Nanobody designs against bacterial ribosome-binding factor A

The starting design was a nanobody (VHH) modelled against bacterial ribosome-binding factor A, with CDR1 and CDR2 beside one end of a target strand and CDR3 running along it. All structures and binding effects here are computational predictions that would still need testing in the lab. Numbering is sequential along each chain and follows no antibody scheme.

Target: MPSRRLFRVSESIRSVLARLVTRERTLEGKLITITGVEVSPDLRHAQVYVTHLDGSSPDADIIHTLNMLKEEWQGELNKTLHIKYTPRLHFHVDEAQRRGDRILQIMTEIEPPPSP

Starting design: QVQLQESGGGLEQPGGSLRLSCATSGVIFSINHMGWYRQAPGKQRELVATFVNGRREYYADFVEGRFTISRDNAKNTVYLQMNGLRPEDTAVYYCHAIARLPGRLFAHHYWGQGTQVTVSS

The two are predicted to dock like this:
């Protein structure tokens, strides 16, 4: 369970990044959501988890695009957070949520809904 | 826990209309996305329409202006008005949300059980 400080910093980072995602044209149509942020106890690193609703983009392309934005976004965090060190961002696609969606899809294909 | 419950599906003729509703039960801290997917037999589930980050509407290209997503924020309910129905719109329609529960650090996906829409050919 994260400390109250770690929770507040994590939520602050998530909030800023969510707004940046909304404004970013290179992510338009990808339907990116920041699902969570975990900040290390020393506040030096932030693990950023995303999901994307665009069924056509591979995870690697999404991560590549986010990495191209990383330095700009770390600059925006630095301006906004007012903490001693801006955490370094590390991007991940949230595989567990993706896997749940895929399981539902397979179940529907195997067991089609009964006809009325 | 959070549950999504769809209603409003049924049988319709080409050119007809249906209105789907999705009600949310449970306590929610925030909603990032809420909208509709569909899945026809033998096809992959596809996004139909959603509210992006709780504000902007997104529609898949195949909607072609025929469907309208709307919401009642007081009830945490989302609607899909479907006009100009076509046989290819036949599918199970699922309500979907990405939302955070109170006290949780991470958002999660929530799915309804689905409602059948059938458009006769």

Binder N32 and H33 rested on target T33, and binder Y58 on target L31 in the adjoining loop. In CDR3, A107 formed a backbone hydrogen bond with target T35, F106 covered target G36, E38 and Y49, and R100 made a salt bridge with target E11. Each design was built on and compared with the template, meaning the best design up to that point.

Y58E, in CDR2, made predicted binding much weaker. The tyrosine had lain against target L31, and with glutamate the nanobody could not be placed reliably. A charged group may be a poor neighbor for that hydrophobic side chain.

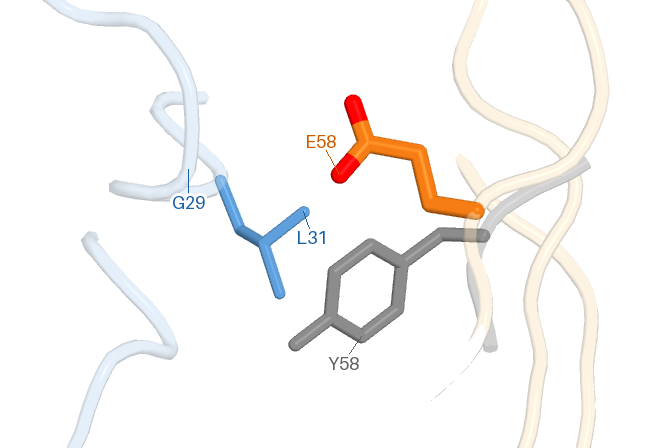
Y58E near target G29 and L31, with the old side chain in gray, the new one in orange and target residues in blue. Throughout, dashed lines are the polar contacts of just the one model drawn; the description keeps to bonds found in a majority of the models.

Y58S made predicted binding stronger. Serine only grazed target L31, but the nanobody settled differently: binder N32 gained hydrogen bonds to target T33 and the I34 backbone, and binder N53 to the target I32 backbone, while binder H33 lost its bond to T33. A small, neutral residue probably let the loops meet the strand more closely. This design became the template.

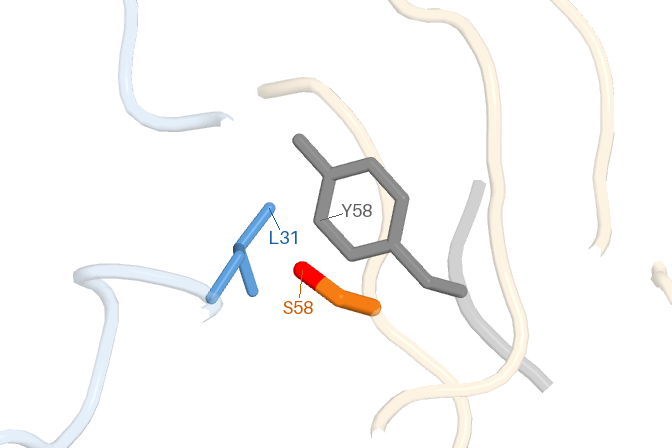
Y58S beside target L31.

With N53F+F106N, computed binding went down sharply and no dependable arrangement emerged. Binder N53 had hydrogen-bonded to target I32 and T33, which a phenylalanine side chain cannot do, and F106 had offered target G36, E38 and Y49 a broad face that asparagine lacks. Either loss could have been responsible.

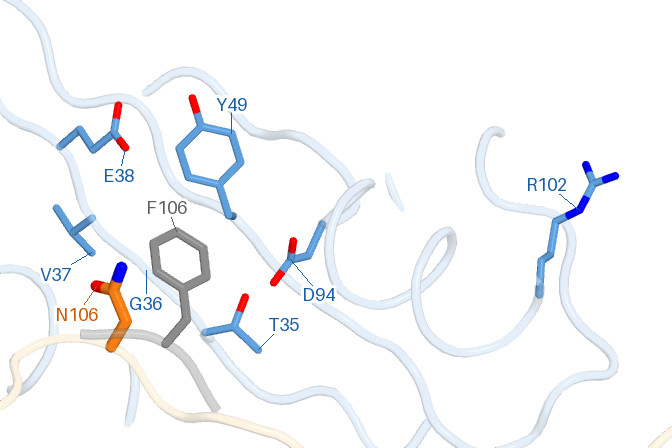
F106N among target T35 to E38, Y49, D94 and R102.

H33Y, in CDR1, was predicted to bind worse. Tyrosine kept histidine's contacts with target L31, T33 and L53 and also reached I32. However, binder V52 left target L31 and binder N53 lost its bond to the target I32 backbone, so in this setting the larger ring may have gained ground at the expense of CDR2.

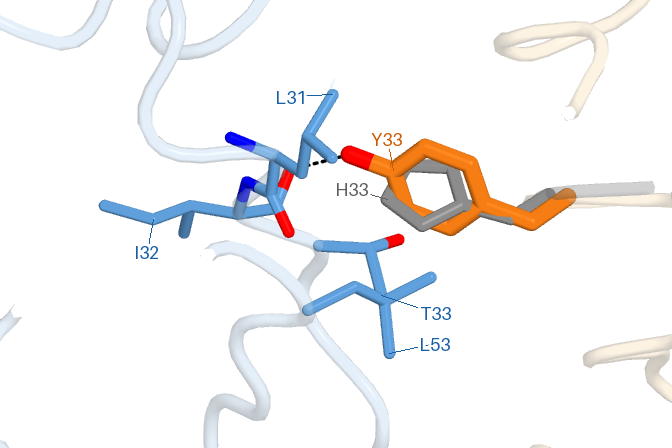
H33Y with target L31, I32, T33 and L53.

T50N+R100F left computed binding about the same. Binder position 50, in CDR2, exchanged a faint contact with target L31 for one with L53. Phenylalanine at 100 gave up the salt bridge to target E11 but lay against R14 and T35, removing a positive charge from beside R14. As the nanobody moved, binder Y37 and V52 also reached target L53. Gains and losses may have cancelled, and the template was kept.

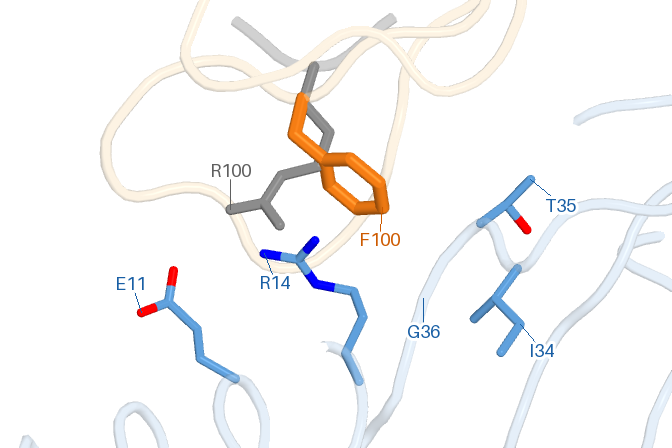
R100F near target E11, R14 and I34 to G36.

G103E, in CDR3, was predicted to bind much worse. Neither residue had a lasting contact with the target, yet the strand hydrogen bonds that binder N32 and N53 had gained with Y58S disappeared. An effect on loop shape is possible, but the local contacts do not explain the result.

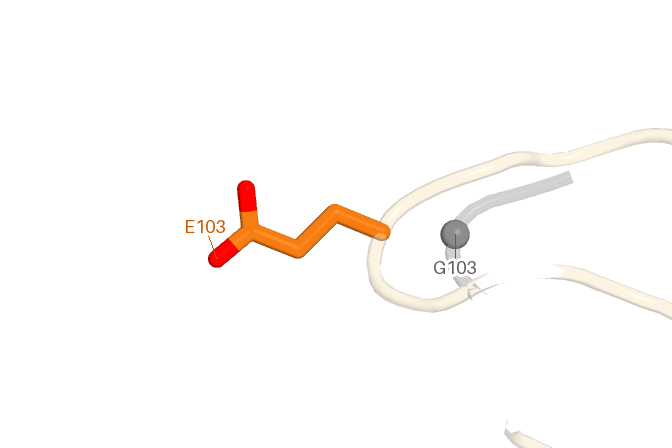
G103E, with no target residue close enough to be drawn.

Predicted binding was much weaker for T50F+R104V, and the complex could not be modelled with confidence. Binder T50 had only brushed target L31, and binder R104 had no consistent partner. A bulky ring at 50 or a branched residue at 104 might have distorted the binding loops, but the contacts do not settle the cause.

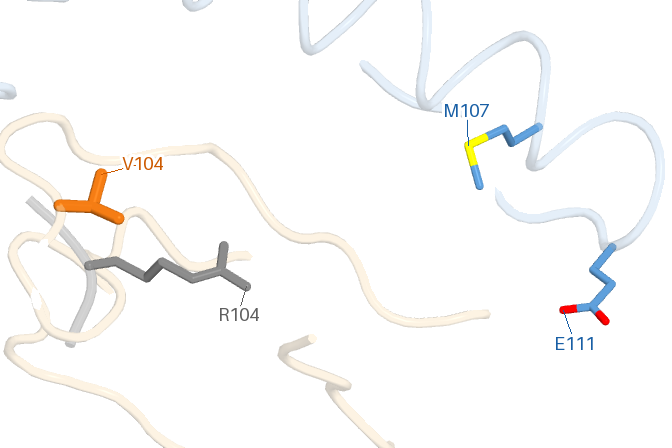
R104V near target M107 and E111.

R100H+Y110F, both in CDR3, sent computed binding up. Histidine lost the salt bridge to target E11 but hydrogen-bonded to target R14, plausibly a better match than one arginine against another. Binder position 110 stayed clear of the target with either ring. The nanobody also shifted, bringing binder Y37 and V52 to target L53 and binder L47 to target D54. Neither substitution was tested alone, and both entered the template.

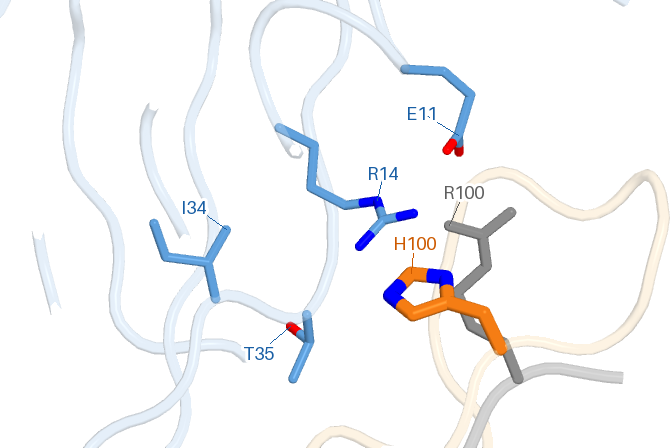
R100H with target E11, R14, I34 and T35.

V52S+F106L was predicted to bind far worse. Serine in CDR2 lost the valine's hydrophobic contact with target L53. Leucine still touched target G36, E38 and Y49, though it offers less flat surface than phenylalanine. The nanobody moved, losing the bonds from binder N53 to target I32 and from binder H100 to target R14. The damage could not be assigned to either substitution.

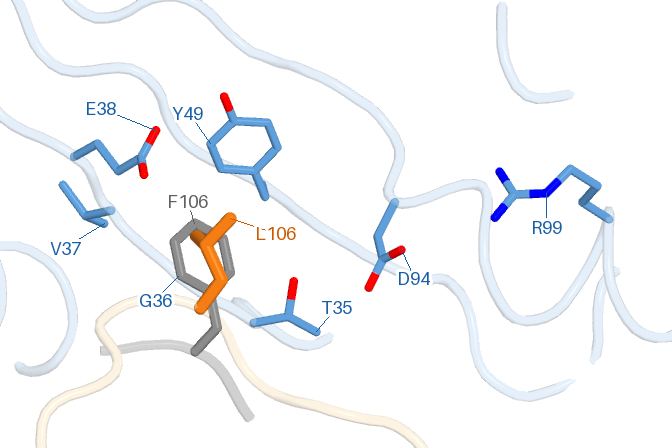
F106L among target T35 to E38, Y49, D94 and R99.

H33Y, tried again on the newer template, gave weaker predicted binding. Histidine had touched target L53, whereas tyrosine spread over L31, I32 and T33 as well. Binder N53 lost its hydrogen bonds to target I32 and T33, and binder V52 left target L53, again suggesting competition with CDR2.

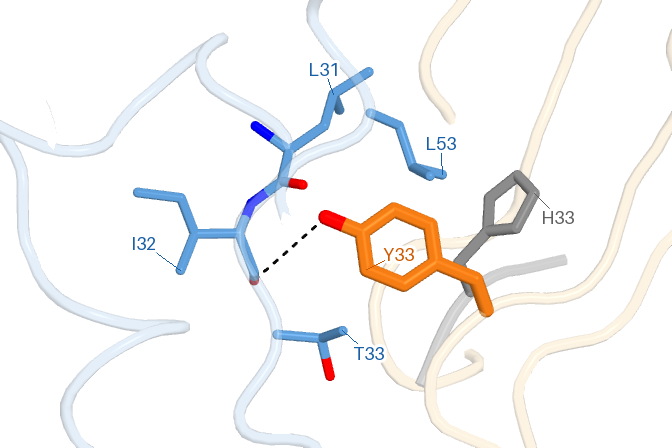
H33Y beside target L31, I32, T33 and L53.

H33Y+H109T gave stronger predicted binding. Tyrosine bonded to the target L31 backbone and lay on T33, T51 and L53, this time with binder N53 keeping its strand bonds. Binder H109 had merely skimmed target T51, but threonine rested on target I103 and paired its backbone with target R102 and L104. Threonine favors extended backbones, which may have helped. The nanobody repositioned, and binder S30 gained a bond to target R14. Since H33Y alone had done worse on this template, H109T appeared to make the difference, alone or together with the tyrosine. Both were carried forward.

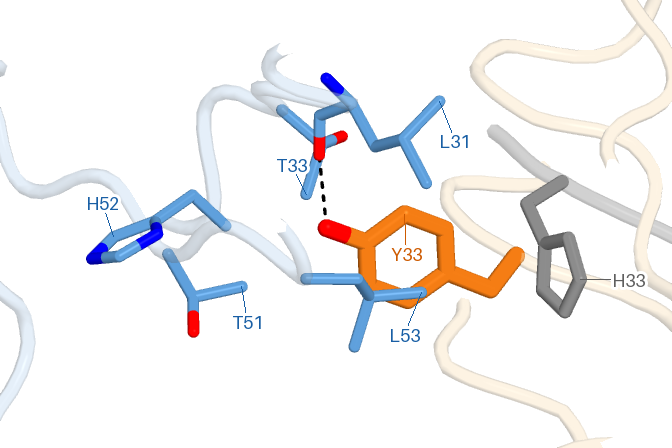
H33Y with target L31, T33, T51, H52 and L53.

L105V, in CDR3, made little difference to computed binding. The shorter side chain lost target P2 but stayed against F7, suggesting that either hydrophobic residue could serve there. The template kept leucine.

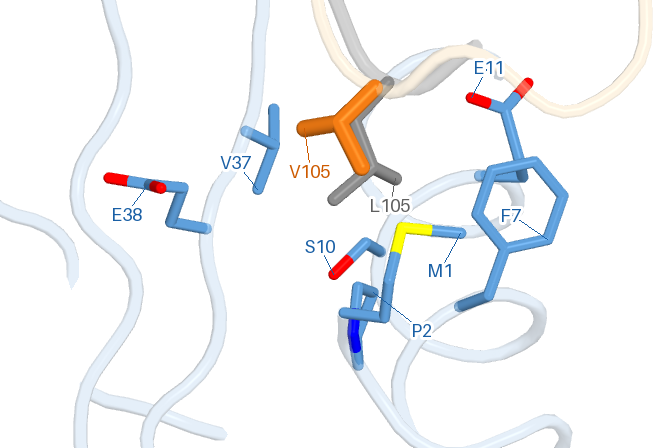
L105V near target M1, P2, F7, S10, E11, V37 and E38.

Predicted binding was essentially unchanged with L101V+G103D, which was not adopted. Binder position 101 lost a marginal contact with target L104, and aspartate, like the glycine before it, only grazed target F7. Both CDR3 positions seemed peripheral, and an acid at 103 was tolerated here, so charge alone is an unlikely explanation for the G103E result.

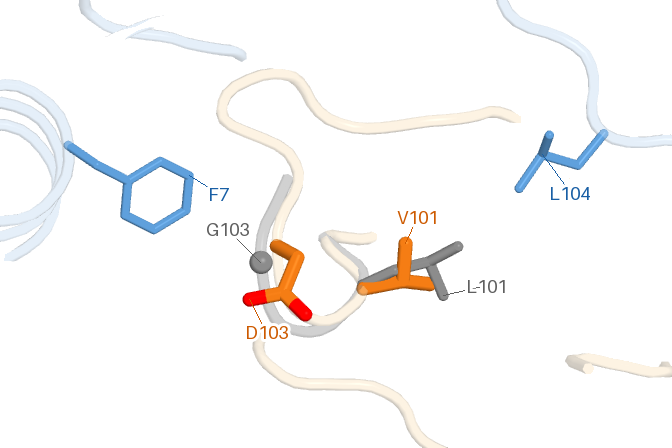
G103D and L101V near target F7 and L104.

R56Q, in CDR2, left predicted binding at about the same level. Glutamine gave up the salt bridge to target E28 and found no replacement. That ion pair probably added little, as is common where water competes for the charges. Arginine stayed in the template.

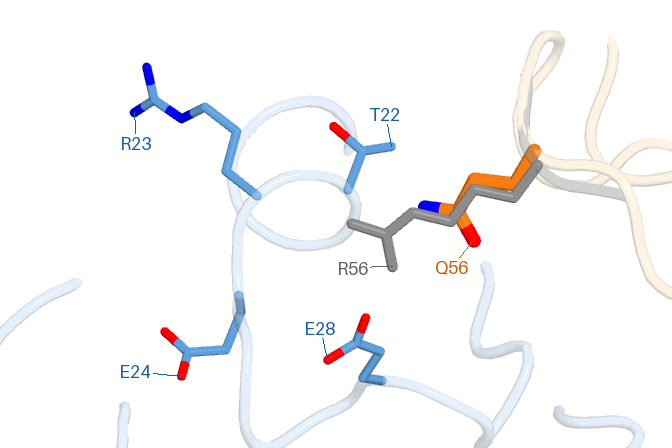
R56Q near target T22, R23, E24 and E28.

F106D sent computed binding far down, leaving no trustworthy placement. The ring had covered target G36, E38, Y49 and R102. Aspartate would leave much of that surface bare and bring a negative charge close to E38.

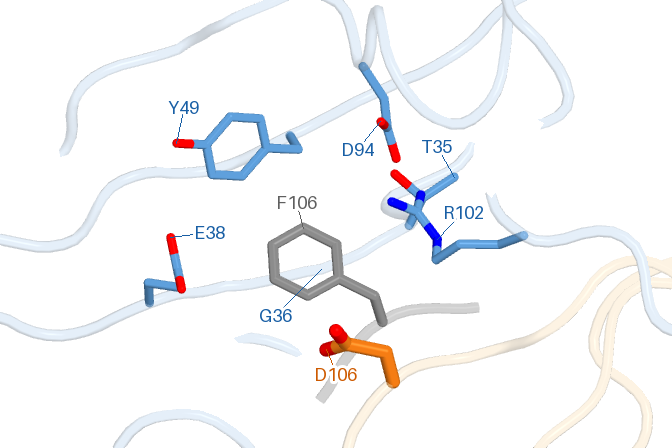
F106D laid onto the earlier design's pose, with target T35, G36, E38, Y49, D94 and R102.

F106P was also predicted to bind much worse and could not be positioned reliably. Proline is uncharged, but it cannot span the same patch, and it restricts the backbone next to binder A107. Together with F106D, this pointed to the loss of the large aromatic side chain as a shared problem.

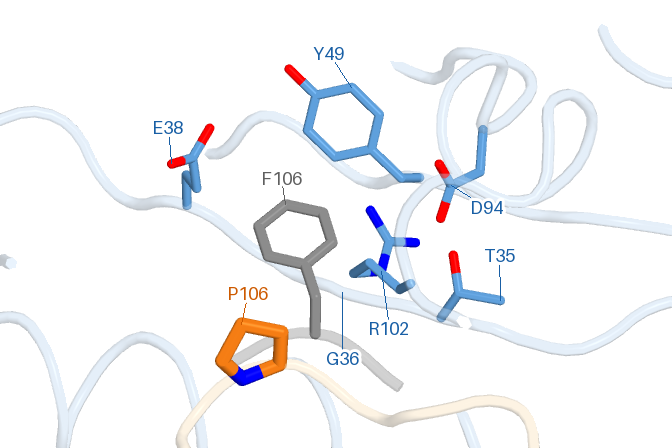
F106P laid onto the earlier design's pose, with target T35, G36, E38, Y49, D94 and R102.

With Y33F, computed binding held roughly steady. Phenylalanine lost the hydrogen bond to the target L31 backbone but lay against L31, I32, T33 and L53, while binder S30 lost its bond to target R14. The hydroxyl therefore seemed dispensable in this template, which nevertheless kept tyrosine.

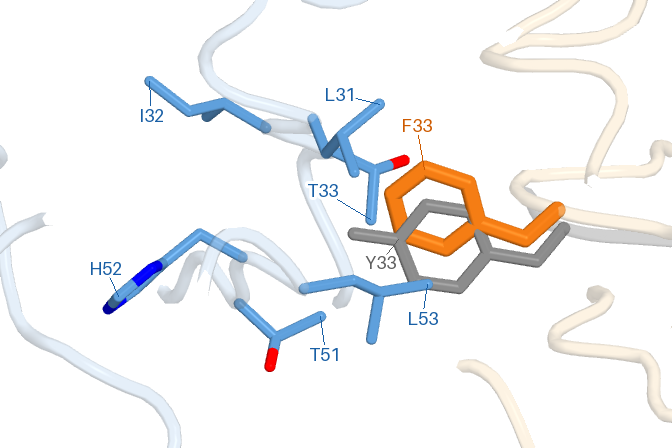
Y33F with target L31 to T33 and T51 to L53.

N53Y+A107Y made predicted binding much weaker, with no credible complex. Binder N53 had hydrogen-bonded to target I32 and T33, and binder A107 had sat against target T35 with their backbones paired. Large rings might have crowded either close approach to the strand, though their effects were not separated.

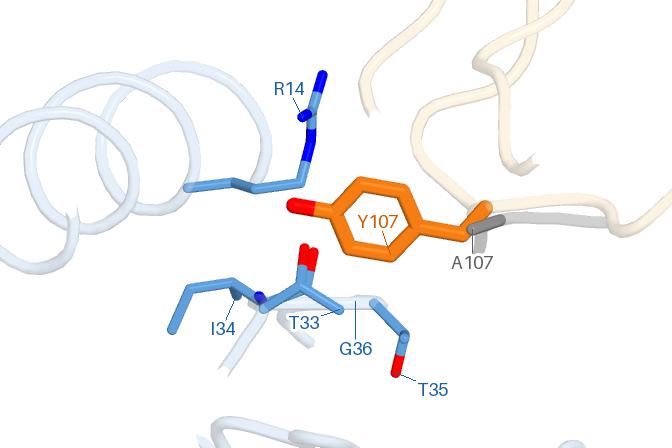
A107Y laid onto the earlier design's pose, with target R14 and T33 to G36.

I98L, in CDR3, was predicted to bind better. Isoleucine had leaned on target Q97, whereas leucine lightly touched T33, T35, T51 and Q97, and binder L105 gained contact with target E11. Branching farther from the backbone may have eased the fit, although such light contacts explain the gain only in part. The substitution was kept.

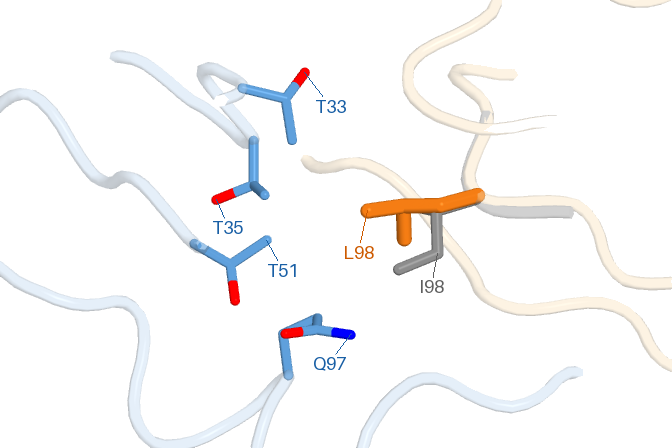
I98L with target T33, T35, T51 and Q97.

That design, H33Y+Y58S+I98L+R100H+H109T+Y110F, was the best overall. It was predicted to bind far better than the starting design, with a confidently modelled interface.

Final design: QVQLQESGGGLEQPGGSLRLSCATSGVIFSINYMGWYRQAPGKQRELVATFVNGRRESYADFVEGRFTISRDNAKNTVYLQMNGLRPEDTAVYYCHALAHLPGRLFAHTFWGQGTQVTVSS

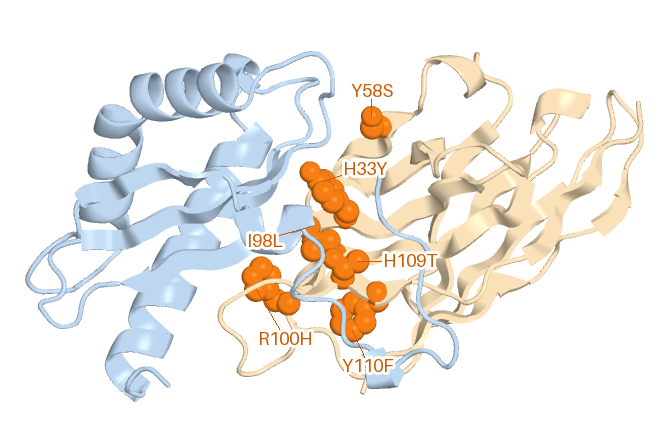
The whole final complex, with the target in pale blue, the binder in pale orange and side chains that differ from the start as orange spheres.

The predictions favor a binder that follows the target strand from I32 to E38. Binder N32 and N53 supply compact hydrogen-bonding side chains, A107 allows backbone pairing with target T35, and F106 lays an aromatic face over target G36, E38 and Y49. Around this core they favor a small, neutral residue at binder 58 beside target L31, leucine at 98, and histidine at 100 facing target R14, the last tested only together with F110. Threonine at binder 109 pairs with the target loop around R102, and tyrosine or phenylalanine at 33 was accommodated only alongside it. Modest hydrophobic residues suit binder 52 and 105, while the salt bridges to target E11 and E28 appear dispensable. The predictions argue against glutamate at binder 58 or 103 and against replacing F106. With less certainty, because these came in pairs, they also disfavor bulky rings at binder 50, 53 and 107.